# A nanobody against the helices of a CdvA-like protein

An isoleucine on one of the target's helices offered a hydrophobic surface that two neighbouring side chains of the binder shared. The target was a CdvA-like coiled-coil domain-containing protein from the TACK group of archaea, and the binder was a nanobody of 119 residues. All structures and outcomes here were computed predictions, untested by experiment.

Target sequence: MSVLNKIKSFFTKLFGTKQSAVGTVVEEKKEMHPLEVKMRELLKEKEIIRAEIENLEKLYDSGSITAMEHDKLMREKINKILEINREIAEIKRQLATEGILV

Starting nanobody: QVKLQESGGGLVQPGESLTLSCAVSVRRLGLYTFGWYRQAPGKQREMVASILANGAIDYLDSVKGRFTVSRDNTKNTVKLQMNSLKPEDTAIYYCNAGSIWGDDSEQYWGQGTQVTVSS

Backbone model:
Amino acid sequence: MSVLNKIKSFFTKLFGTKQSAVGTVVEEKKEMHPLEVKMRELLKEKEIIRAEIENLEKLYDSGSITAMEHDKLMREKINKILEINREIAEIKRQLATEGILV
Amino acid sequence: QVKLQESGGGLVQPGESLTLSCAVSVRRLGLYTFGWYRQAPGKQREMVASILANGAIDYLDSVKGRFTVSRDNTKNTVKLQMNSLKPEDTAIYYCNAGSIWGDDSEQYWGQGTQVTVSS
């Protein structure tokens, strides 16, 4: 039995014998495809822009910015979201051709 | 919840025009992408026209130059002007909406309106 198999057997025995608390803290490091990393970054960027849009709506509703300022800033942010959506769709198509389901 | 209600379908002769209207139950149209789709009996549903949240427009090649999509943010409506109608345009026409925040599977559909172009 190789050293690697002994290590795997030990961890299997340890987690199966000890309560789930130990097993739940043992995490496998997952290597991510570079496109999956890129997609996660794009999703984070969308979340940031969503918060910015919500803030713009509050500023407009309070009268802190004009309708012209609101329209300009909203147009810029909506255009960025649509670009991000296109990039995500492209990434998903490429990953599917490589057999990676996302 | 987004609700879409189409209207304006009917029976017309070849060469005539129809305007379809889609009433949309959202507070801000500008956060949505809209499409008009059609489905003839025995065929797959196909996109006829789209208008993105930023106003960009695209058309199915076979209707380009005859159909015009538009939206009116003050009336919460999306319209499809259909000119020079042909028997091949006969189908149920559906309005579709997708939020810029949702994934590709999060889309909303109306019940459809029948357009019939009789020879």
């Amino acid at each position: 039995m190789s050293v690697l198999n002994k290590i795997k057997s030990f961890f299997t025995k340890l987690f199966g014998t000890k309560q789930s608390a130990v097993g739940t803290v043992v995490e496998e490091k997952k290597e991510m495809h570079p496109l999956e990393v890129k997609m996660r970054e794009l999703l984070k960027e969308k979340e940031i822009i969503r918060a910015e849009i919500e803030n713009l709506e509050k500023l407009y509703d309070s009268g802190s910015i004009t309708a012209m300022e609101h329209d300009k800033l909203m147009r810029e942010k909506i255009n960025k979201i649509l670009e991000i959506n296109r990039e995500i769709a492209e990434i998903k198509r490429q990953l599917a051709t490589e057999g990676i389901l996302v | 919840q987004v609700k879409l209600q189409e209207s304006g379908g009917g029976l017309v002769q070849p060469g005539e025009s129809l305007t379809l209207s889609c009433a949309v139950s959202v507070r801000r149209l500008g956060l949505y992408t809209f499409g008009w789709y059609r489905q003839a009996p025995g065929k797959q549903r196909e996109m006829v026209a789209s208008i993105l949240a930023n106003g960009a427009i695209d058309y199915l090649d076979s209707v380009k130059g005859r159909f015009t999509v538009s939206r009116d943010n003050t009336k919460n409506t999306v319209k499809l002007q259909m000119n020079s109608l042909k028997p091949e345009d006969t189908a149920i026409y559906y309005c579709n909406a997708g939020s810029i925040w949702g994934d590709d599977s999060e889309q909303y559909w109306g019940q459809g309106t029948q357009v019939t172009v009789s020879s």

Numbering runs sequentially along each chain, without an antibody scheme. In the starting model, Arg28 of the binder's CDR1 loop formed a salt bridge with target Glu57. In CDR2, Ala53 and Asn54 lay against target Leu82, and Asn54 hydrogen-bonded to target Asn79. In CDR3, Ile100 and Trp101 shared target Ile81. Trp101 also covered target Arg50 and Ile53, while the backbone of Ile100 hydrogen-bonded to target Asn85.

Each step altered the parent sequence, meaning the best design so far. Changes were carried forward only when they improved on it.

## The loops across the helical face

With R28Y + I100F, the binder's predicted hold on the target loosened greatly. The model could no longer place the nanobody with confidence. Tyrosine removed the charge facing target Glu57, and phenylalanine put a broad ring where isoleucine had met target Ile81. Either could have been responsible.

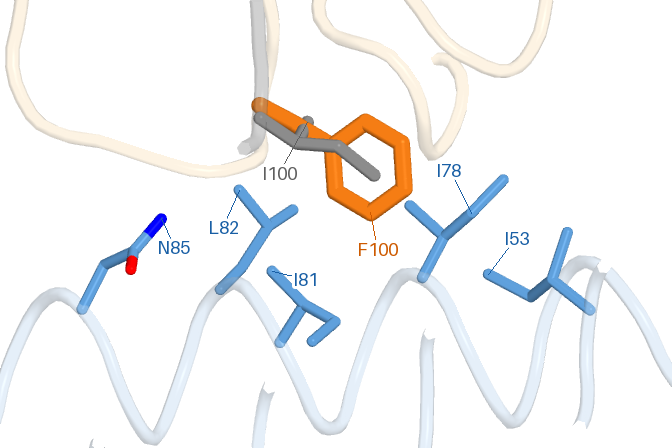
I100F beside target Ile53, Ile78, Ile81, Leu82 and Asn85, with the old side chain gray, the new one orange and the target's residues blue. Throughout, dashed lines are the polar contacts of just the one model drawn; the discussion ignores those that don't recur across predictions.

The N54T + W101D pair sharply lowered predicted affinity. Again no dependable binding position emerged. Threonine lacked the amide that had reached target Asn79, and aspartate brought a charge to the largely hydrophobic surface that tryptophan had covered.

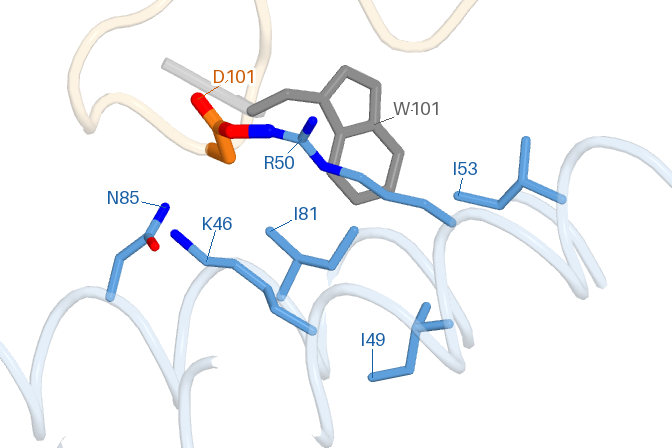
W101D among target Lys46, Ile49, Arg50, Ile53, Ile81 and Asn85.

For the G30F + I57T variant, modelled binding improved, and it became the parent sequence. Binder Gly30 had only grazed target Ile78, whereas phenylalanine spread across target His70, Met74 and Ile78. Position 57 made no lasting contact before or after, so burial of the ring was the likelier cause, though it was not tested alone. Binder Ala53 lost its packing against target Leu82.

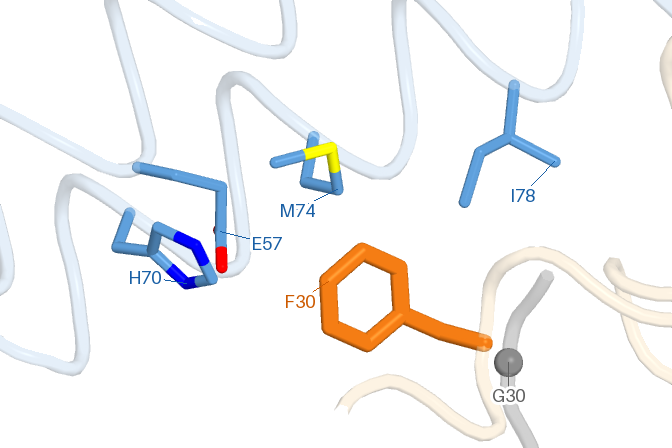
G30F with target Glu57, His70, Met74 and Ile78.

With L31G, the computed hold weakened. Leucine had merely brushed target Ile53, and glycine made no lasting contact. So small a loss explained little, although glycine may have left CDR1 more flexible.

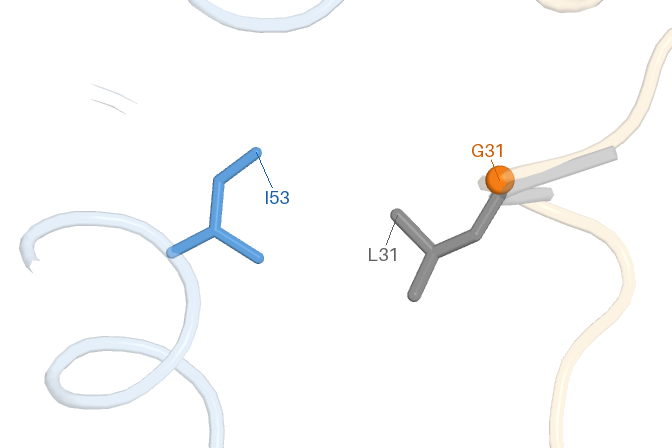
L31G near target Ile53.

## CDR3 and the patch around Ile81

Introducing I100P + G102P cut predicted affinity steeply. The complex had no reliable arrangement. Binder Ile100 had supplied both packing against target Ile81 and a backbone hydrogen bond to target Asn85, while Gly102 had no regular partner. Proline restricts the backbone and lacks an amide hydrogen, so two of them may have distorted the loop.

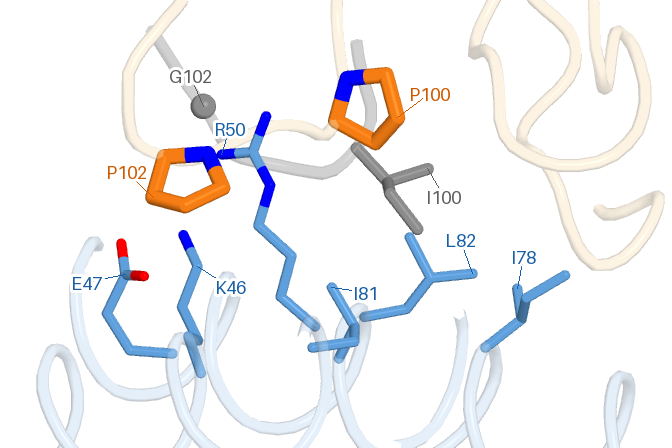
I100P + G102P, with the variant laid onto the earlier design's pose, near target Lys46, Glu47, Arg50, Ile78, Ile81 and Leu82.

For I100T + S105G, predicted binding deteriorated severely. The nanobody's placement was uncertain. Threonine kept isoleucine's branching but was smaller and more polar, plausibly a poorer partner for target Ile81. Binder Ser105 had not engaged the target, but glycine there could have loosened the loop.

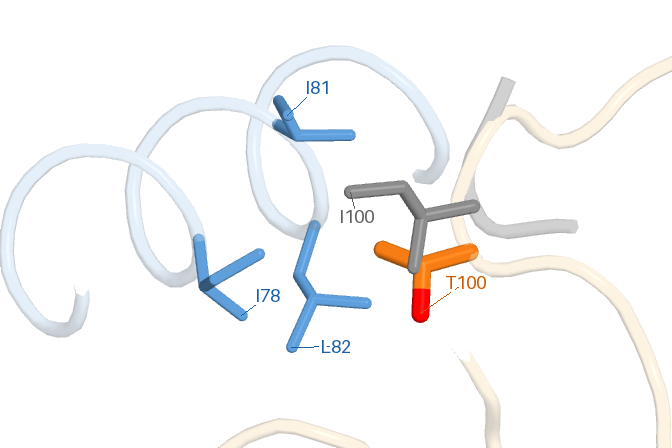
I100T facing target Ile78, Ile81 and Leu82.

With R28I + I100L, the modelled hold slackened drastically. No trustworthy complex was found. Leucine preserved the size and hydrophobicity of binder Ile100 while moving its branch point, which hinted that shape mattered. However, the arginine lying against target Glu57 was removed at the same time.

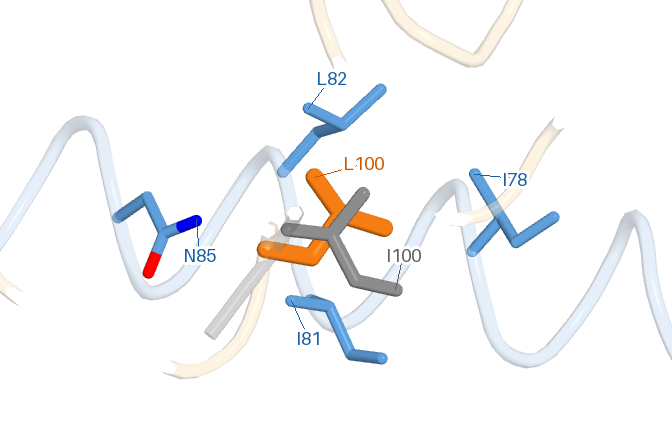
I100L beside target Ile78, Ile81, Leu82 and Asn85.

The R28L + I100P pair lowered predicted affinity. The binder shifted, with Leu28 still against target Glu57. Pro100 traded the contacts with target Ile81 and Asn85 for a backbone hydrogen bond to target Lys46, and binder Arg27 gained a salt bridge with target Glu54. Meanwhile the binder's Phe30, Asn54 and Trp101 lost their respective contacts with target His70, Asn79 and Ile53. Proline at 100 therefore allowed a complex, though apparently a less complete one.

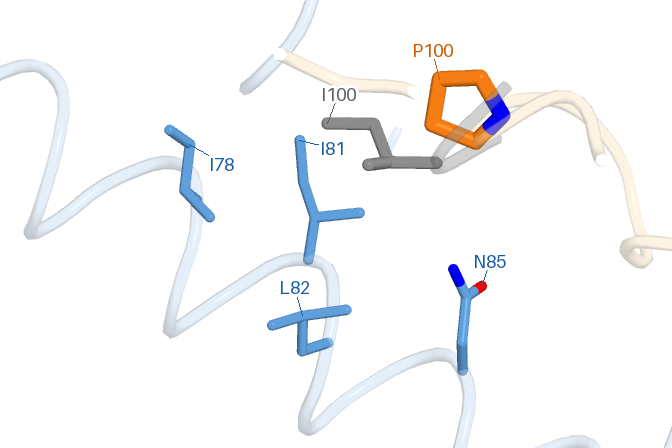
I100P with target Ile78, Ile81, Leu82 and Asn85.

## CDR1 and CDR2 on either side of Ile78

For R28H + N54W, computed binding fell off badly. Binder His28 hydrogen-bonded to target Glu57, and Ile100 gained contact with target Ile78. Trp54 still lay against target Leu82 but lost the hydrogen bond to target Asn79, which the new contacts seemingly could not replace.

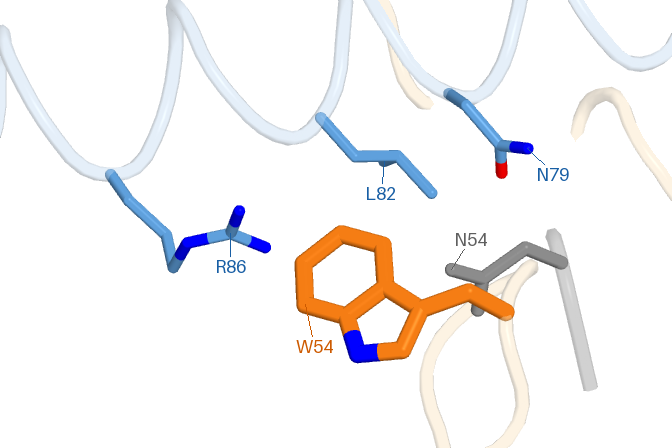
N54W near target Asn79, Leu82 and Arg86.

With R28K + N54H, the predicted hold became far looser. Lysine formed a salt bridge with target Glu57, and binder Ile100 reached target Leu82. His54, like tryptophan, kept the Leu82 contact without bonding to target Asn79. With the charge at 28 preserved, suspicion fell mainly on position 54.

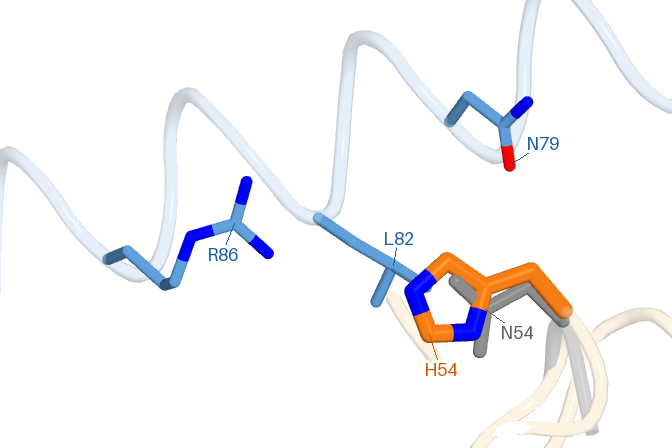
N54H near target Asn79, Leu82 and Arg86.

Combining R28H + F30V reduced modelled affinity. The binder moved, and His28 only skimmed target Glu57. Val30 retained target Ile78 but not His70 or Met74, suggesting that a small hydrophobic side chain could not span the ring's surface.

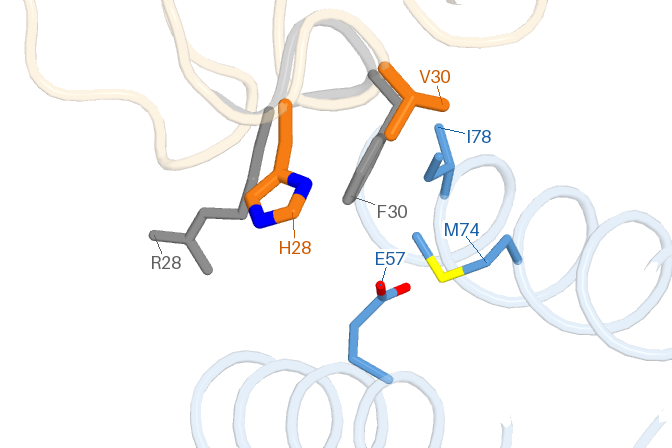
R28H + F30V, with the old binder laid onto the new pose, beside target Glu57, Met74 and Ile78.

For F30Y + T33N, predicted binding strengthened, and this variant became the parent sequence. Tyrosine kept the aromatic contact with target Met74 and Ile78 but gave up His70. Asn33 lightly touched target Leu82, where threonine had made no lasting contact. These differences did not clearly explain the gain or assign it to either change.

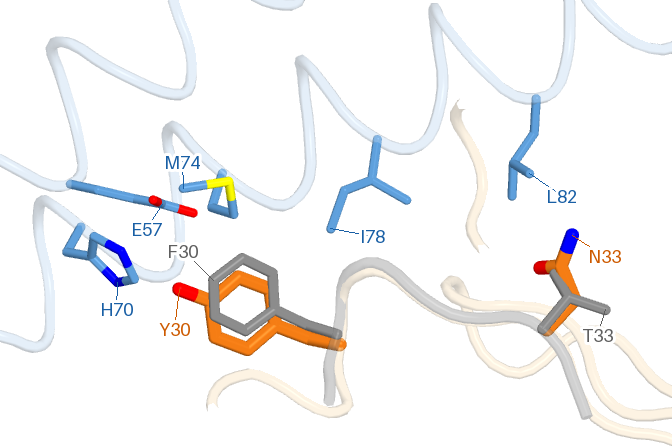
F30Y + T33N with target Glu57, His70, Met74, Ile78 and Leu82.

## Around Asn79 and Leu82

With N54Q + D103S, the computed hold weakened greatly. Gln54 lay against target Asn79 and Leu82 without the hydrogen bond, as though one extra methylene misplaced its amide. Ser103 lost aspartate's faint contact with target Lys92. The binder shifted, bringing Ile100 against target Leu82.

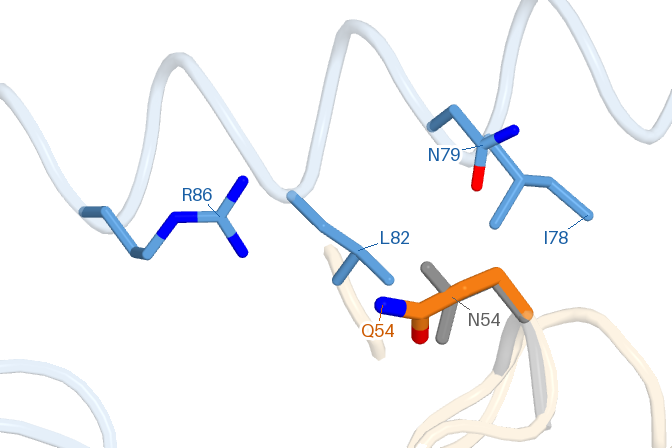
N54Q, with the old binder laid onto the new pose, near target Ile78, Asn79, Leu82 and Arg86.

On its own, N54L lowered predicted affinity. Leucine contacted target Arg75, Ile78, Asn79 and Leu82, but its side chain could not hydrogen-bond. In the shifted complex, binder Arg28 formed a salt bridge with target Glu57 and Ile100 gained target Ile78 and Leu82, while Tyr30 left Ile78. This isolated change suggested that broader packing was no substitute for asparagine's polar contact.

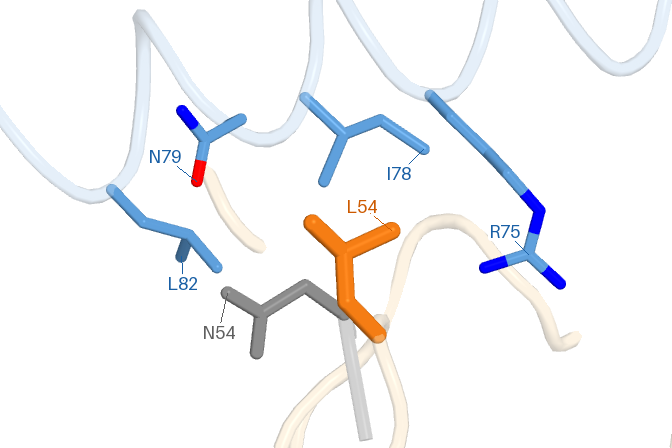
N54L among target Arg75, Ile78, Asn79 and Leu82.

For R27H + N33V, modelled binding deteriorated sharply. Position 27 had no regular target partner in either form, and Val33 grazed target Leu82 as asparagine had. Binder Arg28 even gained a salt bridge with target Glu57. The contacts did not account for the loss.

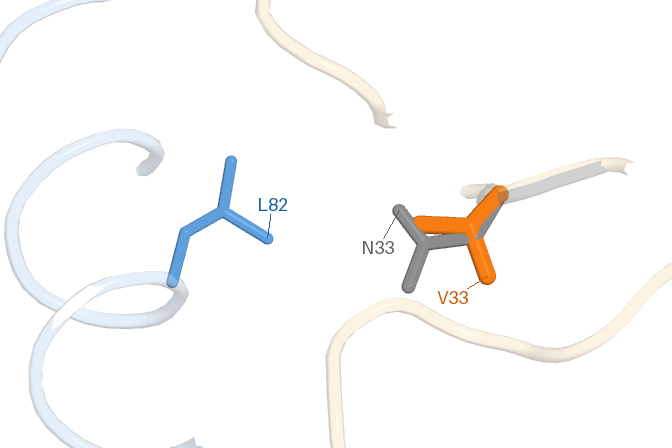
N33V, with the old binder laid onto the new pose, near target Leu82.

With A53V, the predicted hold loosened dramatically. Valine pressed against target Ile78 and Leu82, which alanine had only brushed, and binder Arg28 gained the salt bridge with target Glu57. However, the binder shifted and its Asn54 lost the hydrogen bond to target Asn79. The added bulk probably displaced that neighbouring amide.

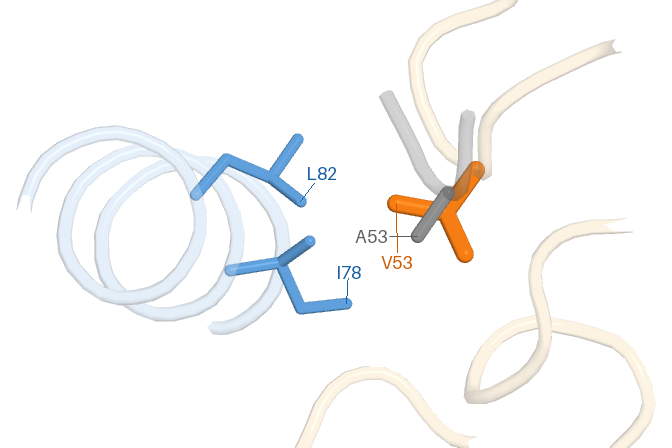
A53V against target Ile78 and Leu82.

The L31V + N33F pair decreased computed affinity. Position 31 made no lasting contact before or after, and Phe33 lost the light touch on target Leu82. Binder Arg27 and Arg28 gained salt bridges with target Asp61 and Glu57, respectively. The contacts left the decline unexplained.

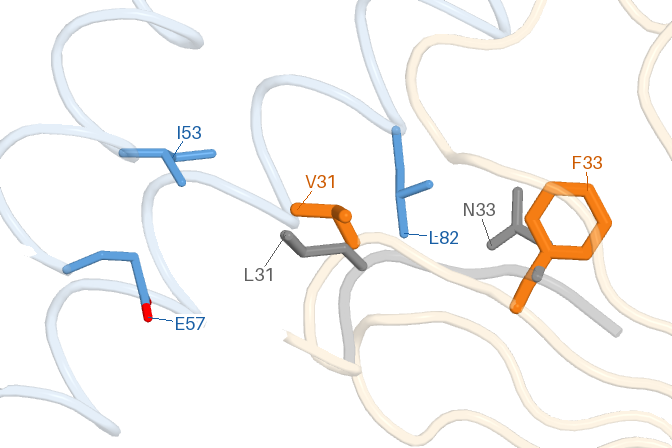
L31V + N33F with target Ile53, Glu57 and Leu82.

For N33I + N54Q, predicted binding worsened greatly. Ile33 still skimmed target Leu82, while Gln54 made only glancing contacts with target Arg75, Ile78, Asn79 and Leu82. Binder Leu52 and Ala53 settled against target Leu82 and Ile78, respectively, and Arg28 formed a salt bridge with target Glu57. Once more, a decline accompanied loss of the hydrogen bond to target Asn79.

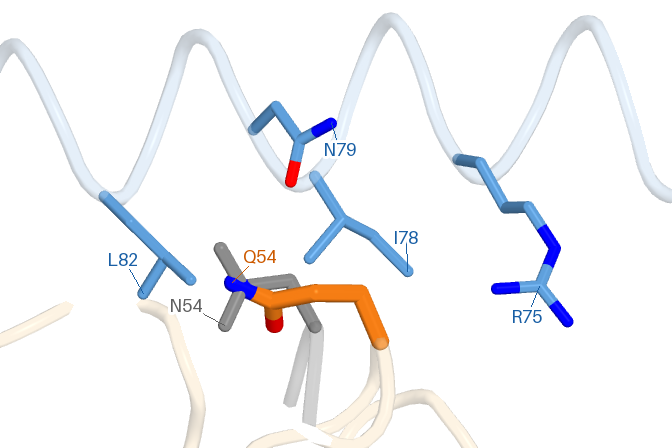
N54Q among target Arg75, Ile78, Asn79 and Leu82.

## CDR3 beside Arg50

With W101L, the modelled hold tightened, and the change was kept. Leucine gave up target Ile53, retained Arg50 and Ile81, and added a backbone hydrogen bond to Arg50. Binder Ile100 gained a backbone hydrogen bond to target Lys46, and both Ile100 and Leu31 now met target Ile78 as Tyr30 left it. A smaller side chain that remained hydrophobic, unlike the earlier aspartate, probably let the loop settle closer.

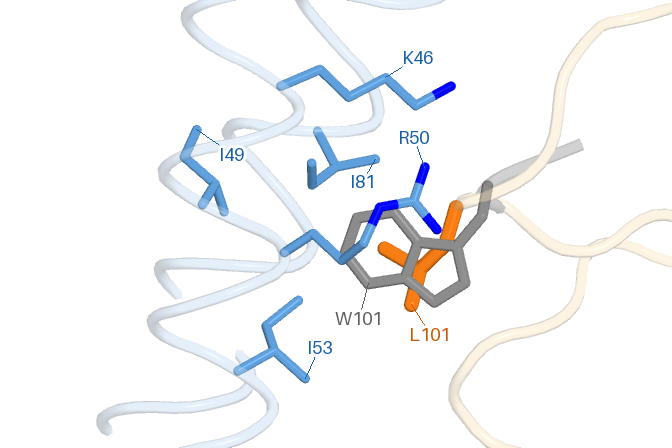
W101L among target Lys46, Ile49, Arg50, Ile53 and Ile81.

## What this target asks of a binder

The best design overall carried G30Y + T33N + I57T + W101L. Its interface was modelled with confidence, and its predicted binding was far better than that of the starting nanobody.

Final nanobody: QVKLQESGGGLVQPGESLTLSCAVSVRRLYLYNFGWYRQAPGKQREMVASILANGATDYLDSVKGRFTVSRDNTKNTVKLQMNSLKPEDTAIYYCNAGSILGDDSEQYWGQGTQVTVSS

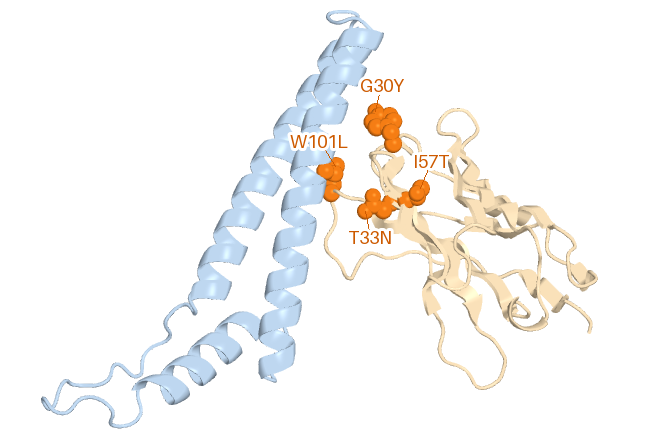
The whole final complex, with the target pale blue, the binder pale orange and side chains that differ from the start as orange spheres.

In CDR3, the predictions favored isoleucine at 100, lying across target Ile78, Ile81 and Leu82, and leucine at 101 against target Arg50 and Ile81. The loop's backbone hydrogen-bonded to target Lys46, Arg50 and Asn85, and binder Asp104 paired with target Lys92. Every replacement of Ile100 fared worse, though always alongside another change.

In CDR2, they favored asparagine at 54, bonded to target Asn79 and resting on Leu82, with a small alanine beside it at 53.

In CDR1, they favored an aromatic residue at 30, where the final tyrosine covered target Met74 and hydrogen-bonded to Glu57. Leucine at 31 met target Ile78, and arginine at 28 paired with target Glu54. Arg28 was never changed alone, and the roles of binder Asn33 and Thr57 remained unresolved.

The predictions argued against extra bulk at 53, replacing Asn54 and glycine at 31. Less directly, they disfavored prolines in CDR3, aspartate at 101 and hydrophobic residues at 33. Added packing or salt bridges did not rescue any variant that lost the hydrogen bond to target Asn79.